# Variants of a minibinder against GsiA

The target is the glutathione import ATP-binding protein GsiA from Alphaproteobacteria.

Target sequence: MPVGKQIAEVARTHLELTWPEAFAKAKTLLQRVRLPDPDSALRAYPHQLSGGQKQRVAIAAAIAAGPRLLIADEATSALDTIVQAEIVALIRGLVAEDGMTLIFISHDIALAASLADRIAVLRHGELVELGETRRLIEAPRQAYTRALLEAHLGLDAKPLLDRQGASA

Starting binder: GPQTIIAYNLLKGKNFDVSYLPLGGDPRKSMKRAYKKLKKAFDQFPKEDQVVIKKMIDYLEKQLSQ

Structure prediction before any mutation:
């Protein structure tokens, strides 16, 4: 099924639109998620899209009915880090523009920290720490939270270039 | 890993149409994992925070019952 029809069906059903109105809204949504060439995108099939483009289509479908609460569950975990940052920025912008409340679930504390005012850290499904985002990042109270933050920063602090001499 | 990070804002207003943006692949498996984690931790959230978390739990429960 073309991605434009998938989005239009959501809009048509929930907003009681005619098919022409639903497709016009689908095109607007594809523009809002910044897909190149929205007219071609309307007719595209999922297999013709990159992973990042598929995720932009999924976002368009998720907001097509004008929801007030958006749940984004591991929405970037299959994407490379540059594309993850783009998708997070896109979600943040759409949430702000439409006045939605966001719940963002991730294993990446740095991505999550950019999106909301409160963070809960769970380990094996049990709450370890919860608080305002700035406080939790700057002054974590639990050793587990500190370890997660240090592991993230440690990945950024290792600029070794010895990989060119490692294998024969 | 074993960590789940939940970033959220507190709800304002009464009526909430909810939408779910899944991880690629099987969205029902993702929903089931999220439901189990949130349900297990729910009573540990402050009461004000529970309002938004309960909306998510109720939505996931409805989707998984279908």
């Amino acid at each position: 099924m073309p991605v434009g029809k998938q989005i239009a069906e959501v809009a048509r059903t929930h907003l009681e639109l005619t098919w022409p109105e639903a497709f016009a809204k689908a095109k607007t949504l594809l523009q809002r998620v910044r897909l190149p060439d929205p007219d071609s995108a309307l007719r595209a099939y999922p297999h013709q899209l990159s992973g990042g483009q598929k995720q932009r289509v999924a976002i368009a479908a998720a907001i097509a009915a004008g929801p007030r609460l958006l749940i984004a569950d591991e929405a970037t975990s299959a994407l490379d880090t540059i594309v993850q940052a783009e998708i997070v920025a896109l979600i943040r912008g759409l949430v702000a523009e439409d006045g939605m409340t966001l719940i963002f679930i991730s294993h990446d504390i740095a991505l999550a920290a950019s999106l909301a005012d409160r963070i809960a850290v769970l380990r094996h499904g049990e709450l370890v720490e919860l608080g305002e985002t700035r406080r939790l990042i700057e002054a974590p109270r639990q050793a587990y939270t500190r370890a997660l933050l240090e592991a993230h920063l440690g990945l950024d602090a290792k600029p070794l270039l010895d990989r060119q001499g490692a294998s024969a | 890993g074993p960590q789940t990070i939940i970033a959220y804002n507190l709800l304002k207003g009464k009526n909430f149409d909810v939408s779910y943006l899944p991880l690629g692949g099987d969205p029902r498996k993702s929903m089931k994992r999220a439901y189990k984690k949130l349900k297990k931790a729910f009573d540990q959230f402050p009461k004000e925070d529970q309002v938004v978390i309960k909306k998510m739990i109720d939505y996931l429960e409805k989707q998984l019952s279908q």

All structures and changes in binding described here are computed, not measured.

## Round 1: G13E

With G13E in place, the binder is predicted to roughly match the starting design, which remains the reference. Neither glycine nor glutamate at this loop position makes a lasting contact with the target, which probably explains the tolerance.

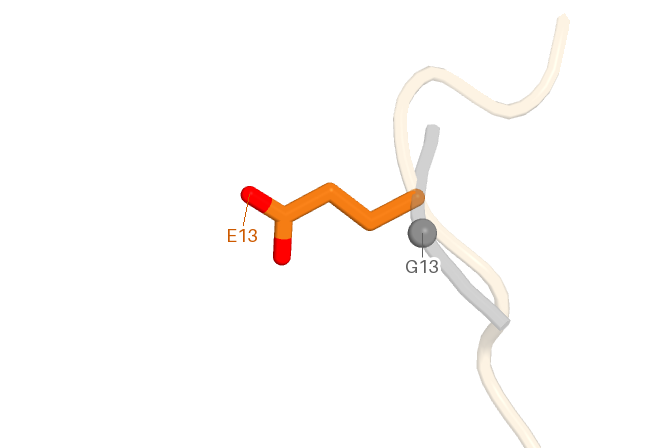
G13E, with no target residue near enough to draw; close-ups show old side chains in gray, new ones in orange and target residues in blue. In every panel, a dashed line is a polar contact in that particular model; the discussion ignores those that don't recur across predictions.

## Round 2: Y8I and K40H

Following Y8I and K40H, the target is expected to be bound worse than by the reference. In the binder's first strand, isoleucine keeps the backbone hydrogen bond to target R118 but loses tyrosine's packing against I103 and R118. In the first helix, histidine trades a salt bridge with target E126 for a hydrogen bond and no longer bonds to H124. Either swap could be responsible.

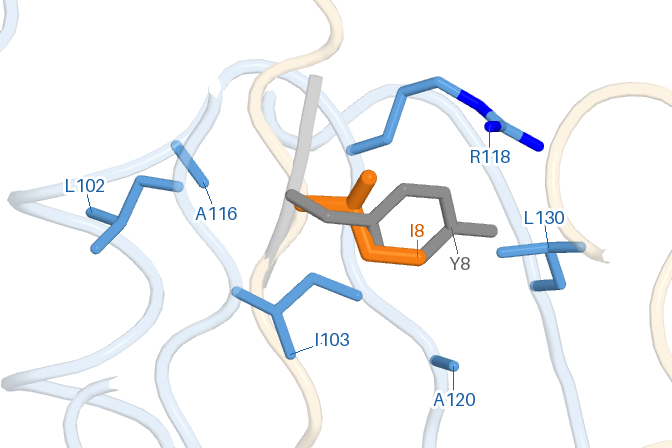
Y8I beside target I103, R118 and A120.

## Round 3: I5A and D49Q

Modelled with I5A and D49Q, the binder falls far short of the reference. Its first-strand I5 nestles among target S106, I109, A112 and V121, whereas alanine's side chain reaches only I109. In the second helix, neutral glutamine gives up the salt bridge to target R118. Both losses plausibly contribute.

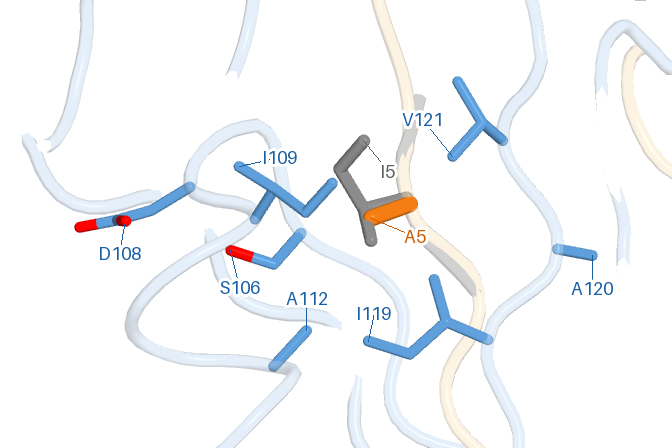
I5A among target S106, I109, A112 and V121.

## Round 4: P2W and A7F

With P2W and A7F, the binder is predicted to bind less tightly. Near the N-terminus, tryptophan keeps the backbone bond to target H124 but loses proline's packing. The first-strand phenylalanine adds packing against target F104, S106, I109, A116 and I119, while binder I5 loses target A112. The ring may crowd this site, although its effect is not isolated.

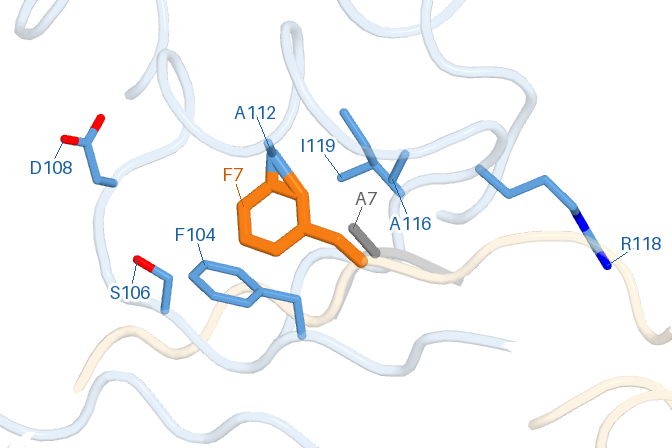
A7F among target F104, A112, A116 and I119.

## Round 5: N9V

Against the target, N9V makes for a far worse binder in the prediction. Valine in the first strand still touches target A116 and gains a backbone bond with L102, but cannot reproduce asparagine's hydrogen bond to the D117 backbone. That polar contact probably matters, although binder L10 and V52 also lose packing.

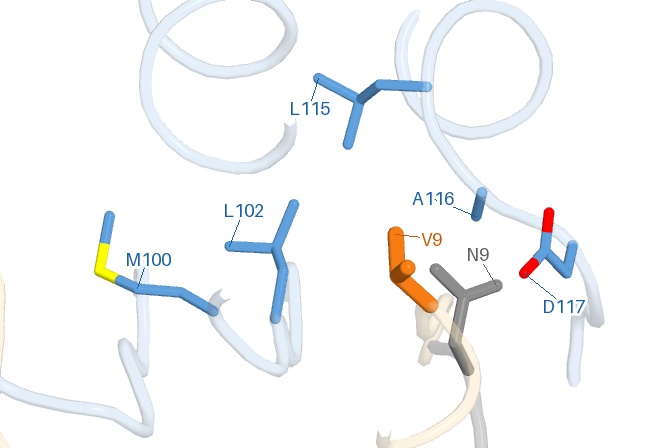
N9V near target L102, A116 and D117.

## Round 6: L10V and A34V

Given L10V and A34V, binding is expected to diminish. Shortening binder loop residue 10 removes its contact with target R118, while V34 in the first helix settles against target D73 and I105, which alanine only grazes. The added packing seemingly fails to offset the loss.

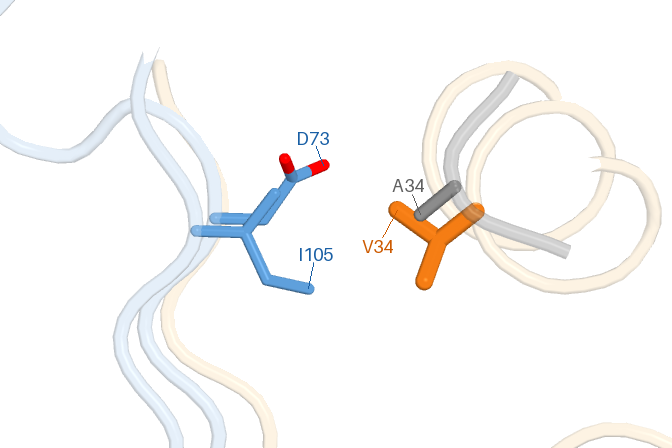
A34V beside target D73 and I105.

## Round 7: P2G

With P2G in place, the modelled binder is about level with the reference. Glycine gives up packing against target H124 but keeps the backbone hydrogen bond, suggesting that the proline ring contributes little.

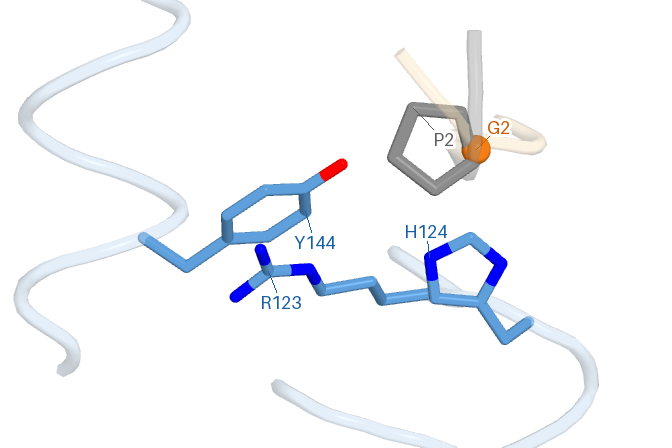
P2G near target R123, H124 and Y144.

## Round 8: L11F and L21A

Following L11F and L21A, predicted binding is worse than the reference's. Binder loop residue 11 touches target T101 either way. In the second strand, L21 fills a hydrophobic pocket that includes target A58, I59, A62, A72 and I91. Alanine retains only A62 and loses the backbone bonds to target I71 and D73, making L21A the likelier cause.

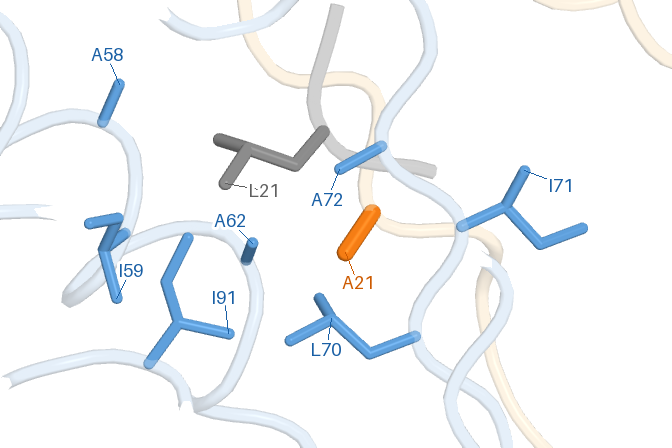
L21A among target A58, I59, A62, A72 and I91.

## Round 9: F16P

Modelled with F16P, the binder outperforms the reference. Phenylalanine in this loop only brushes target R68, whereas proline rests against R68 and L69 and may stiffen the approach to the second strand. Binder L23 also gains packing against target Q55, D73 and I91, though binder L11 and L21 lose some. This variant becomes the reference.

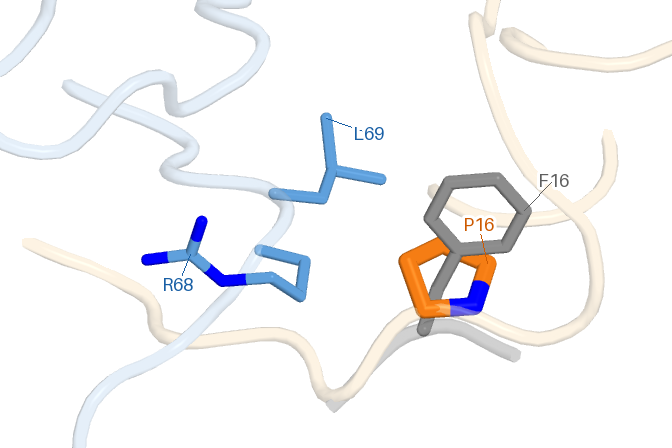
F16P beside target R68 and L69.

## Round 10: K40E

With K40E, the binder is expected to hold the target less tightly. Lysine hydrogen-bonds to the backbone of target H124 and lies along G125 and E126, while glutamate scarcely reaches G125. A carboxylate cannot donate that bond and is probably repelled by E126.

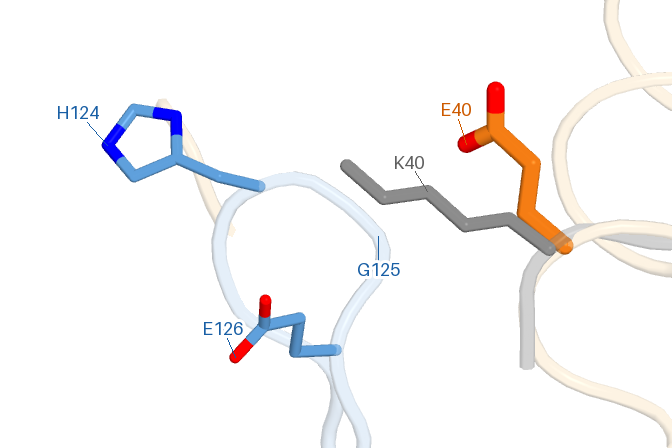
K40E near target H124, G125 and E126.

## Round 11: L23I and Y59G

Together, L23I and Y59G make for an essentially unchanged binder in the prediction. In the loop after the second strand, isoleucine touches target E74 and A75 but gives up Q55, D73 and I91. Binder Y59, in the second helix, has only a glancing contact with target I71 to lose. New packing by binder I6 and N15 may compensate. Neither swap is kept.

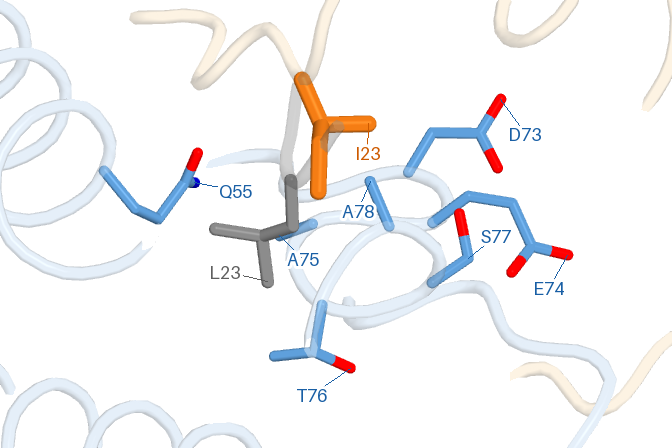
L23I near target Q55, D73, E74 and A75.

## Round 12: I5M and A7V

Given I5M and A7V, binding is expected to be greatly diminished. Methionine shifts its packing from target S106 and A112 toward H107 and D108, and binder Q3 loses its contacts with target H107. Valine adds packing against target F104, A116 and I119. Enlarging both neighbours on one face of the strand may overfill the site.

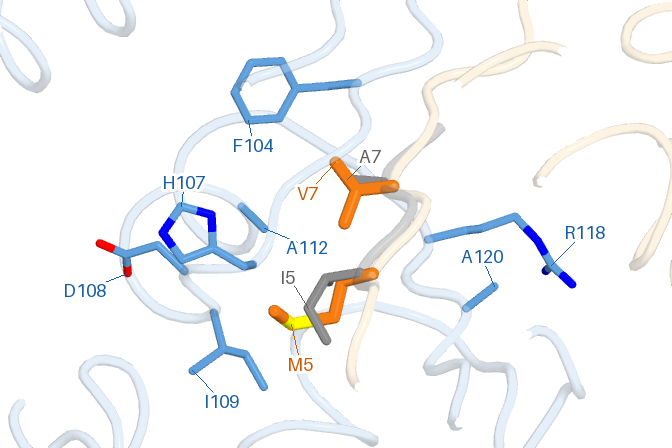
I5M and A7V near target F104, H107, I109 and A112.

## Round 13: V18D and K40H

With V18D and K40H in place, the binder is predicted to trail the reference by a wide margin. Second-strand V18 lies against target L69 and I71, a hydrophobic surface ill suited to a charge, and aspartate loses both contacts. Histidine again forfeits the bond to target H124, so the cost may be shared.

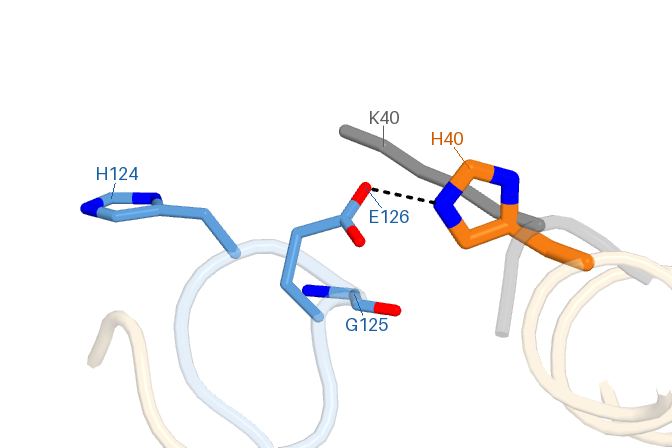
K40H near target H124, G125 and E126.

## Round 14: D17K and A34V

Following D17K and A34V, the target is expected to be bound better than by the reference. Just before the second strand, lysine preserves the backbone bonds to target R68 and L69, and its longer side chain lies against A65 and P67 and hydrogen-bonds to the A65 backbone. Binder V34 adds packing against target I105. Neither swap is tested alone, and both enter the reference.

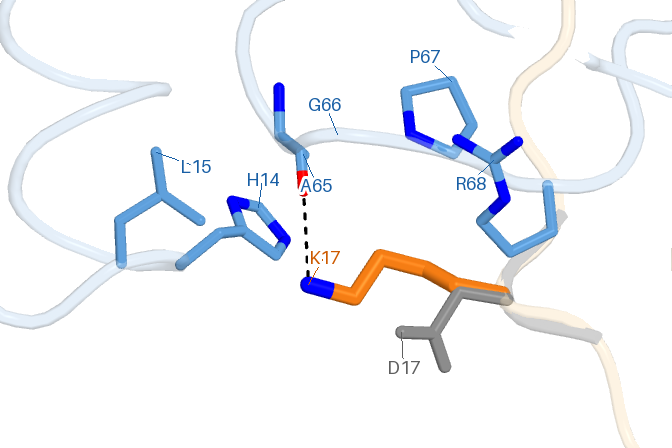
D17K near target A65, P67 and R68.

## Round 15: D49L

Modelled with D49L, the binder underperforms the reference. Leucine loses aspartate's packing and salt bridge with target R118 and only skims A120 and L130. As in round 3, the result suggests that a negative charge suits this position.

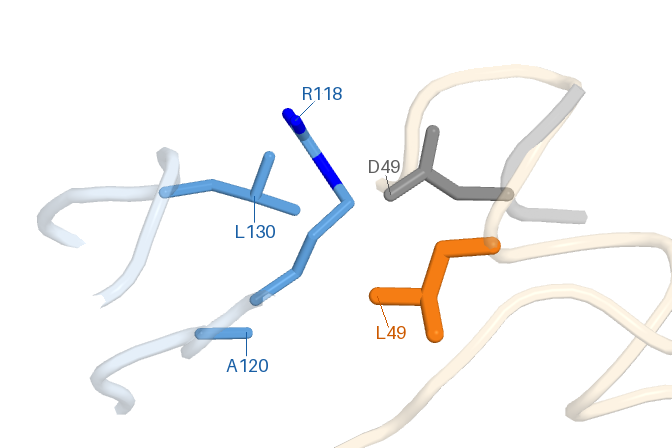
D49L near target R118, A120 and L130.

## Round 16: M56A

With M56A, the binder is predicted to bind more tightly. The smaller second-helix residue keeps contact with target I71 but loses I103, which does not itself explain the gain. The binder may settle differently: its S19 now packs against target A62, and its L23 gains contact with target I87 and a backbone bond to Q55, although its Y20 lets go of target D73. M56A joins the reference.

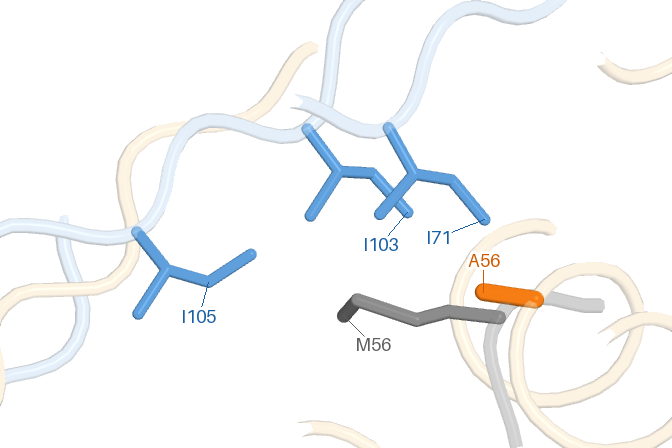
M56A near target I71, I103 and I105.

## Round 17: P2L

Against the target, P2L makes for about the same predicted binding. Leucine reproduces proline's backbone bond and packing with target H124, again suggesting a tolerant position. The reference keeps proline.

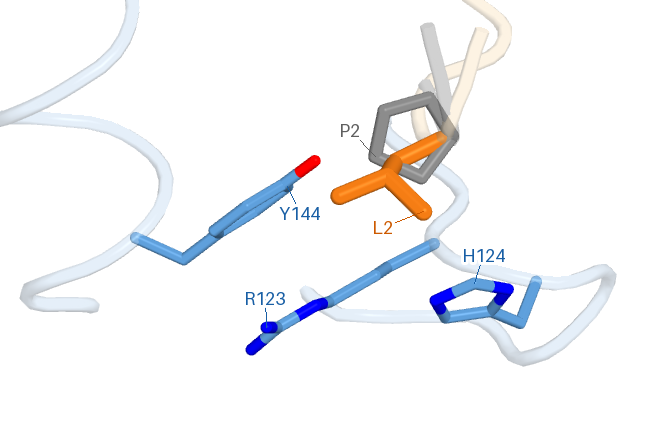
P2L near target R123, H124 and Y144.

## Round 18: Y59V

Given Y59V, binding is expected to be essentially unaltered. Tyrosine hardly reaches target I71 and valine makes no persistent contact, consistent with a peripheral position. The reference stands.

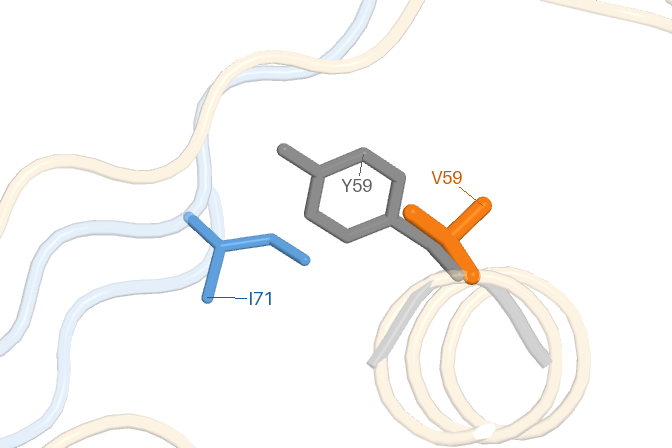
Y59V near target I71.

## Round 19: Q3W and Y8D

With Q3W and Y8D in place, the binder is predicted to fall far below the reference. At the start of the first strand, tryptophan packs around target I105 and L122 but loses the hydrogen bonds to H107 and contact with Y144 and L148. Aspartate abandons target I103 and R118 and brings a like charge near D117. Binder P2 and T4 also lose backbone bonds, suggesting that the strand is displaced.

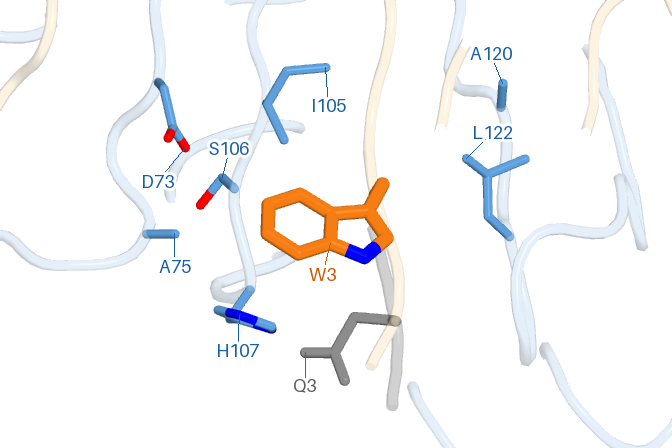
Q3W near target I105, S106, H107 and L122, with the old binder laid onto the new pose.

## Final design and target preferences

The best design carries F16P, D17K, A34V and M56A. It is predicted to bind far better than the start, with a confidently modelled interface.

Final binder: GPQTIIAYNLLKGKNPKVSYLPLGGDPRKSMKRVYKKLKKAFDQFPKEDQVVIKKAIDYLEKQLSQ

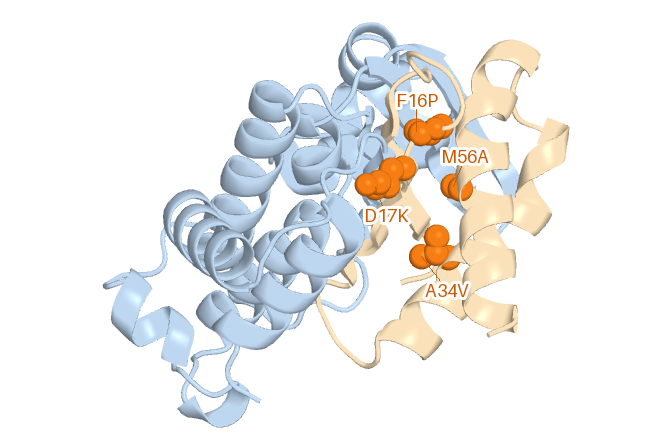
The final complex, with the target pale blue, the binder pale orange and side chains that differ from the start as orange spheres.

The predictions favor two binder strands that pair with the target's backbone and carry closely fitting side chains. The first does best with polar Q3 and N9 for hydrogen bonding, isoleucine at 5 beside a small alanine at 7, and aromatic Y8. The second favors hydrophobic V18 and L21, preceded by proline at 16 and lysine at 17. In the binder's helices, the favored residues are a positive K40 near target E126, a negative D49 against target R118, and compact nonpolar side chains at 34 and 56. Several of these preferences rest on paired swaps.

Binder positions 2, 13 and 59 tolerate the single swaps tried. The predictions argue against shrinking binder I5, L10 or L21, adding bulk around positions 5 and 7, placing aspartate at 8 or 18, and removing the polar contacts of N9, K40 or D49.